# Minibinder variants against ribosome-binding factor A

The target was ribosome-binding factor A from Gammaproteobacteria.

Target sequence: MNKIEDLLHKEIANIFVTRIDNQDIKNNVTITDIKVSKDIRSAIVYFTTLQNNYKKIELSINALKSTIKFYLSKNVHLKRIPDLKFIHDDTVLKGQRINKLLDSLK

Starting binder sequence: HMSIKEMILRMNRRNIRRMEKLVKKKPAGTRKVANALLKRLERLIDAGEPREAQKVLEEIVEILQ

The predicted pose of the binder on its target:
Amino acid sequence: MNKIEDLLHKEIANIFVTRIDNQDIKNNVTITDIKVSKDIRSAIVYFTTLQNNYKKIELSINALKSTIKFYLSKNVHLKRIPDLKFIHDDTVLKGQRINKLLDSLK
Amino acid sequence: HMSIKEMILRMNRRNIRRMEKLVKKKPAGTRKVANALLKRLERLIDAGEPREAQKVLEEIVEILQ
């Protein structure tokens, strides 16, 4: 699973840079993790953004999931290209807040 | 080249060390609960589960405040 997840991570990031014209996605979205089902039928793609409007960005990315899947099918040789779902991940921001809280308790 | 996932997991490991020091200053009952959560946190980090690790981290910080 890690090998497929790493491949999809690299290729989806490349598709964002090379094939997607939406500036909000292109300049503001970073993929943080990918979880692929054991049968490779589905994948959750976690992303982060610093923009306040992450829900709008999430909707915009998911509206492009069929386009992204199409480019994946062109670029990778997998038995199956999983269905994609993009989910906002605020773990980095929460982790930074925890660091500040721990600094204050010392 | 370190991925964002790896950066999150490293930050979580560093925070374990910081929290261990704070836990030693707490009453015995609090130390028992916090140390159990720290062990769970370490297992989640080792399993590469940054989102679940973050949830446990938040529980521990709540106890330490």

All structures and binding outcomes are predictions from modeled interfaces, not measurements.

## The target's helix and the adjoining strands

Mutating binder asparagine 15 to glutamine, in helix 1, was predicted to boost binding. Asn15 had hydrogen-bonded to the target's Asn99 and rested against Leu102. Gln15 kept both contacts and added a hydrogen bond to the backbone of target Gly95, suggesting that the longer amide spanned this helix better. This variant became the parent, the design on which further mutations were made.

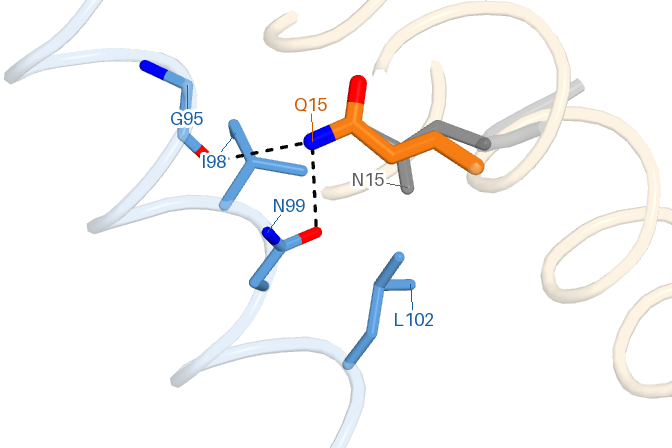
Asparagine 15 to glutamine, with the old side chain gray, the new one orange and target Gly95, Ile98, Asn99 and Leu102 blue. Here and below, any dashes link polar atoms that lie close in one sampled model; the text follows the consensus of the predictions, so the two can differ.

Changing arginine 51 to glutamine, leucine 57 to glycine and leucine 64 to isoleucine, all in binder helix 3, sharply diminished predicted binding. Arg51 had formed salt bridges with target Asp33 and Asp89, whereas the leucines only grazed the target. The variant could not be placed reliably, so its contacts offered no explanation, and the parent was retained.

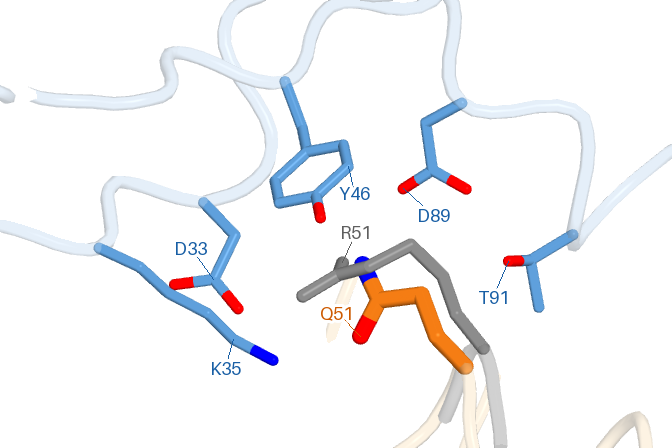
Arginine 51 to glutamine, with target Asp33, Lys35, Tyr46, Asp89 and Thr91.

Glutamate 42 to lysine, in binder helix 2, left predicted binding essentially unchanged and was not kept. Neither side chain touched the target consistently, which probably explains why the charge reversal was tolerated.

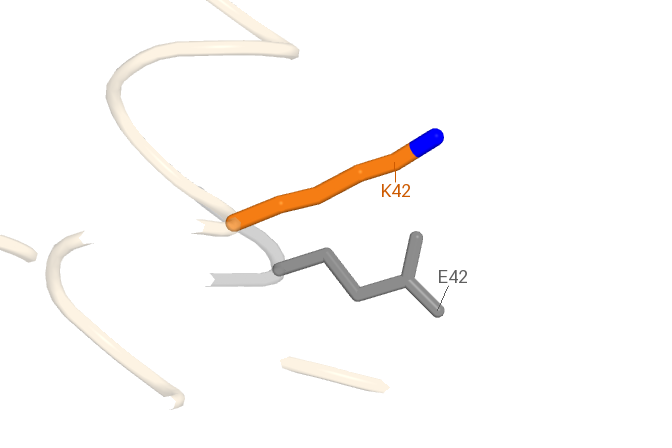
Glutamate 42 to lysine, with no target residue close enough to draw.

Together, binder isoleucine 8 to threonine, asparagine 12 to glutamine and valine 61 to methionine were predicted to boost binding. Thr8 gave up most of isoleucine's packing on target Thr91 and Val92, and Gln12 just reached Thr91. In helix 3, Met61 preserved valine's contacts with target Ile98 and Leu101 and extended to Leu102. Fuller coverage of this hydrophobic patch may have helped, but no mutation was tested alone. All three were carried into the new parent.

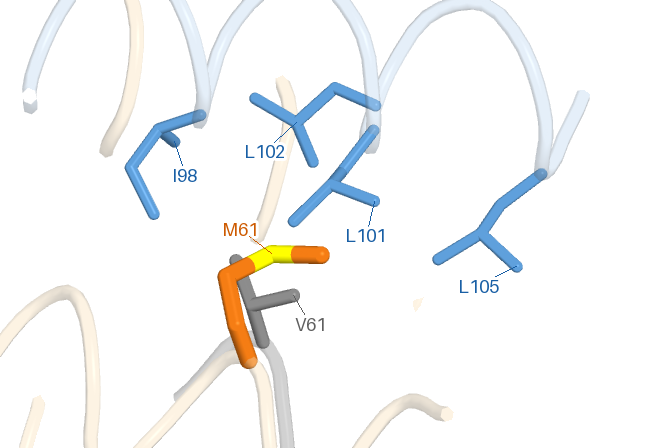
Valine 61 to methionine, with target Ile98, Leu101, Leu102 and Leu105.

Predicted binding held steady when binder methionine 19 was changed to tyrosine. The ring lay against target Leu102, as methionine had, and its bulk brought no evident advantage. Met19 stayed.

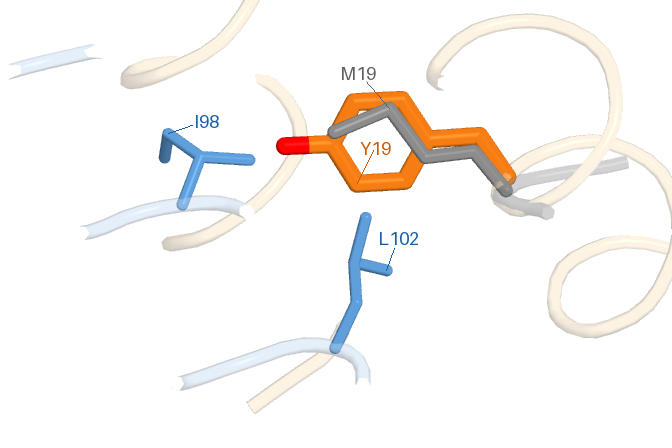
Methionine 19 to tyrosine, with target Ile98 and Leu102.

## Charged residues on the strands and helix

Binder arginine 51 to tyrosine was predicted to diminish binding greatly. Arginine had packed against target Tyr46 and paired with both Asp33 and Asp89, despite the nearby positive charge of Lys35. Tyrosine touched all of these and hydrogen-bonded to Asp33, but a neutral ring apparently could not replace the salt bridges. The parent stood.

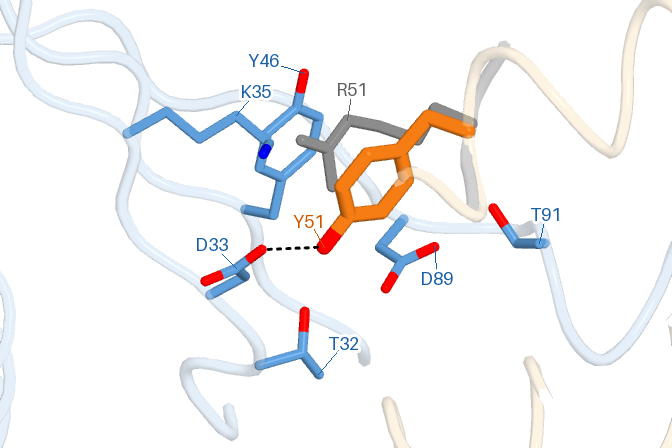
Arginine 51 to tyrosine, with target Thr32, Asp33, Lys35, Tyr46, Asp89 and Thr91.

A variant combining arginine 18 to methionine, arginine 51 to glutamine and glutamate 58 to methionine also had far weaker predicted binding and was dropped. Binder Met18 still met target Leu102 but lost the salt bridge to Asp103. Gln51 exchanged its salt bridges to target Asp33 and Asp89 for hydrogen bonds, while Met58 gained packing on target Ile98. The lost charge pairs were a plausible cause, although the individual effects could not be separated.

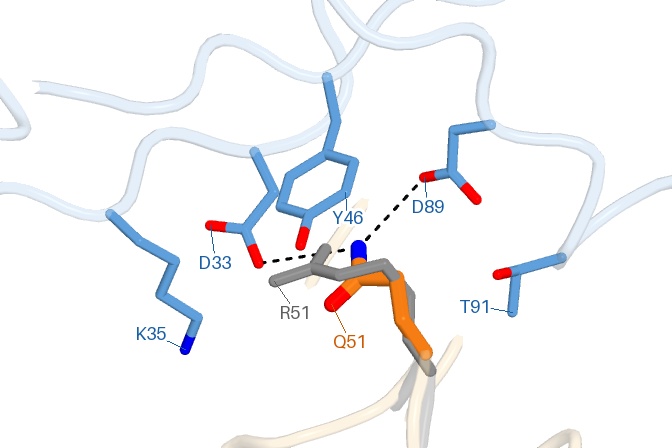
Arginine 51 to glutamine, with target Asp33, Lys35, Tyr46, Asp89 and Thr91.

On its own, binder arginine 51 to asparagine caused a large fall in predicted binding. The short amide hydrogen-bonded to target Asp89 and Thr91 but no longer engaged Asp33 or Tyr46. It seemed to lack both the reach and the charge for this site, and Arg51 remained.

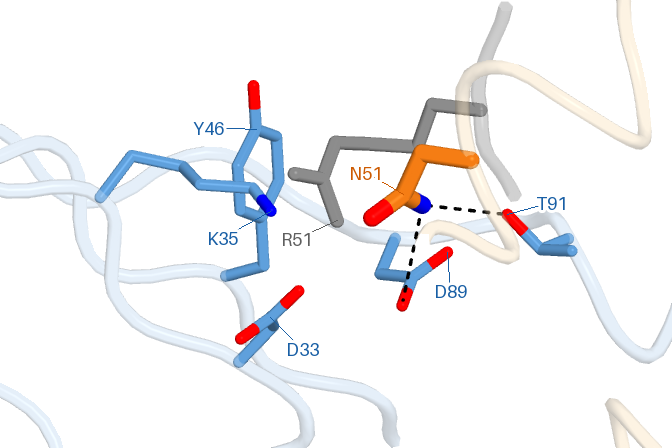
Arginine 51 to asparagine, with target Asp33, Lys35, Tyr46, Asp89 and Thr91.

Arginine 18 to lysine, in binder helix 1, made no appreciable difference to predicted binding. Lysine reproduced both the packing on target Leu102 and the salt bridge to Asp103, suggesting that either long cation served here. The parent kept arginine.

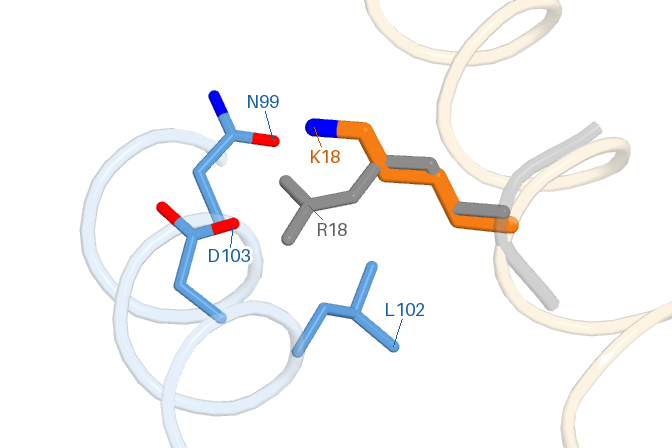
Arginine 18 to lysine, with target Asn99, Leu102 and Asp103.

Binder leucine 22 to isoleucine, proline 50 to asparagine and glutamate 58 to lysine were jointly predicted to diminish binding severely. Leu22 had packed on target Leu105, Pro50 had brushed Thr91, and Glu58 had lightly touched Lys94 and Ile98. None of the replacements held a steady contact, and the salt bridge from binder Lys5 to target Asp33 also vanished. Such scattered losses suggested a shifted binder, without singling out any mutation. The variant was discarded.

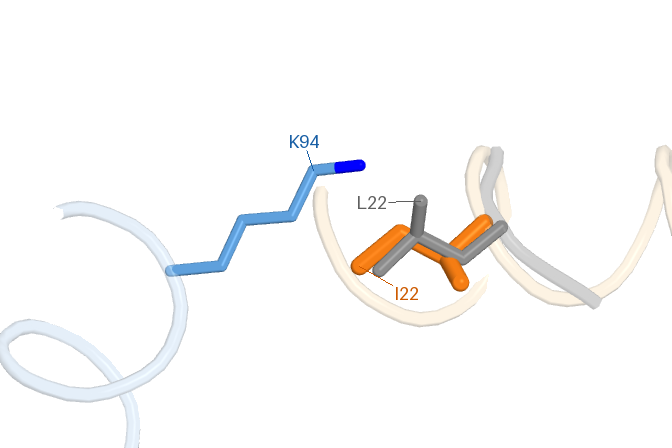
Leucine 22 to isoleucine, with target Lys94 and the parent laid onto the variant's pose.

Changing proline 50 to lysine, arginine 51 to glutamate and glutamine 54 to methionine in the binder likewise diminished predicted binding greatly, and the parent was kept. Gln54 had lain against target Thr91 and Lys94. Glu51 would have brought a negative charge toward the target's Asp33 and Asp89, but with no dependable model of the complex, repulsion remained only a possible explanation.

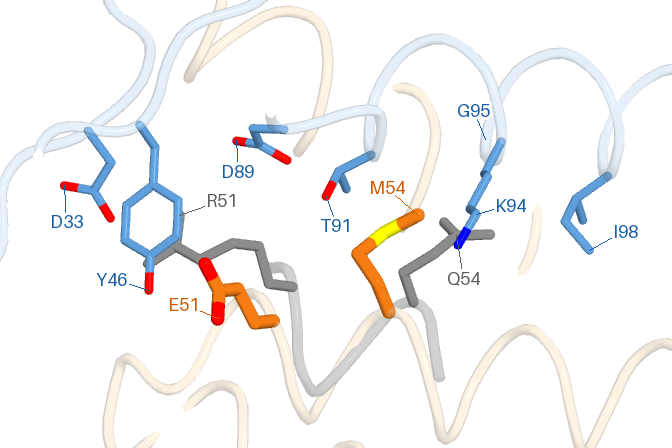
Arginine 51 to glutamate and glutamine 54 to methionine, laid onto the parent's pose, with target Asp33, Tyr46, Asp89, Thr91, Lys94, Gly95 and Ile98.

## Binder helices 1 and 3 and the chain ends

Binder methionine 19 to glutamate neither boosted nor diminished predicted binding and was not adopted. Glutamate retained only a glancing contact with target Leu102. Together with the tyrosine result, this implied that position 19 contributed little.

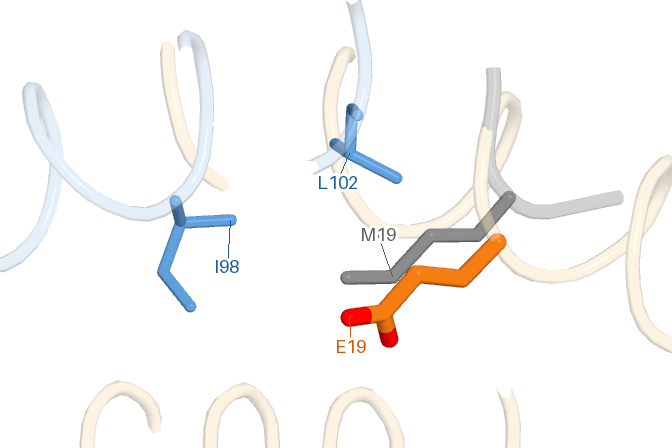
Methionine 19 to glutamate, with target Ile98 and Leu102.

Predicted binding was similarly unmoved by binder methionine 11 to threonine. Methionine's packing on target Gly95 gave way to a faint contact with Asn99, so that packing appeared dispensable. The parent was unchanged.

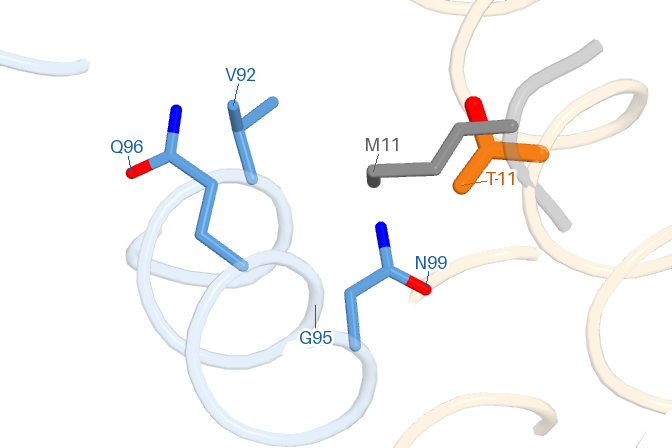
Methionine 11 to threonine, with target Val92, Gly95, Gln96 and Asn99.

Binder arginine 51 to histidine was predicted to diminish binding, though less than tyrosine or asparagine had. His51 hydrogen-bonded to target Asp33 and Thr91 and packed on Tyr46, but formed no salt bridges, as expected of a mostly neutral ring. The contacts did not explain the milder penalty. Arginine was retained.

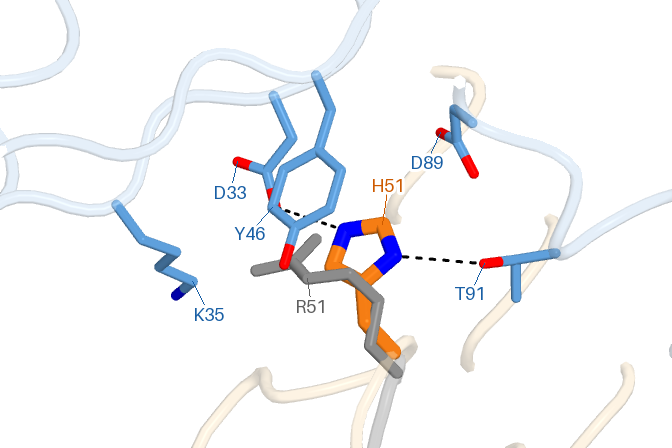
Arginine 51 to histidine, with target Asp33, Lys35, Tyr46, Asp89 and Thr91.

Glutamine 65 to glutamate, at the binder's C terminus, left predicted binding about level and was not carried forward. Both residues merely skimmed target Leu101, and the added charge found no partner.

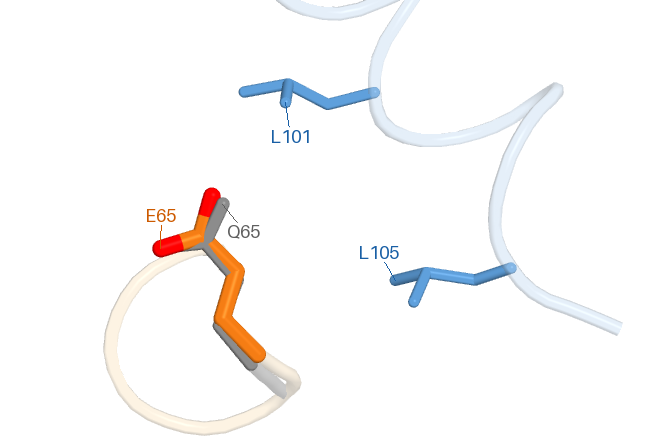
Glutamine 65 to glutamate, with target Leu101 and Leu105.

Binder lysine 5 to alanine had little effect on predicted binding and did not replace the parent. The salt bridge to target Asp33 disappeared, as did that between binder Glu49 and target Lys35. New hydrogen bonds, from the backbone of binder Ala5 to that of target Thr32 and from the backbone of binder Gly48 to target Lys35, may have compensated.

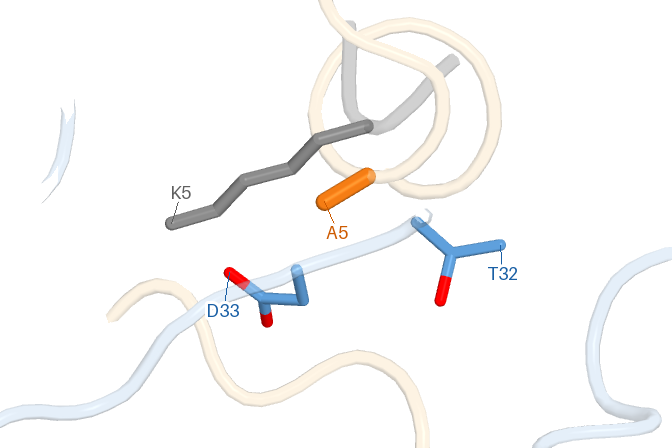
Lysine 5 to alanine, with target Thr32 and Asp33.

## The interface as a whole

The best design carried asparagine 15 to glutamine, isoleucine 8 to threonine, asparagine 12 to glutamine and valine 61 to methionine. Its interface was modeled with confidence, and it was predicted to bind far better than the starting binder.

Final binder sequence: HMSIKEMTLRMQRRQIRRMEKLVKKKPAGTRKVANALLKRLERLIDAGEPREAQKVLEEIMEILQ

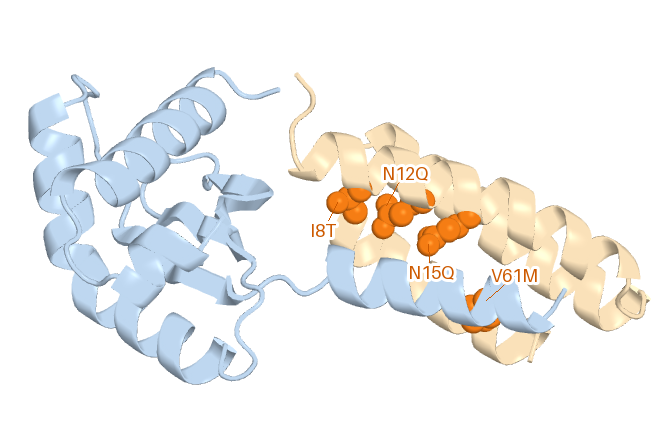
The final complex, with the target pale blue, the binder pale orange and the side chains that differ from the start as orange spheres.

The predictions favored a binder that engaged two parts of the target. At the acidic pair Asp33 and Asp89, beside Tyr46, they favored the long, positive side chain of binder Arg51. Along the target's helix, they favored glutamine at binder position 15, hydrogen-bonding to Asn99 and the Gly95 backbone. Either arginine or lysine at binder position 18 suited target Asp103. Binder Met61 and Leu22 covered the hydrophobic patch of target Ile98, Leu101, Leu102 and Leu105, although neither was varied alone.

Binder positions 5, 11, 19, 42 and 65 tolerated the substitutions tried, with no predicted gain. The clearest change to avoid was replacing Arg51, since neutral residues there diminished predicted binding even when they made hydrogen bonds. The predictions also disfavored combining isoleucine, asparagine and lysine at binder positions 22, 50 and 58, respectively.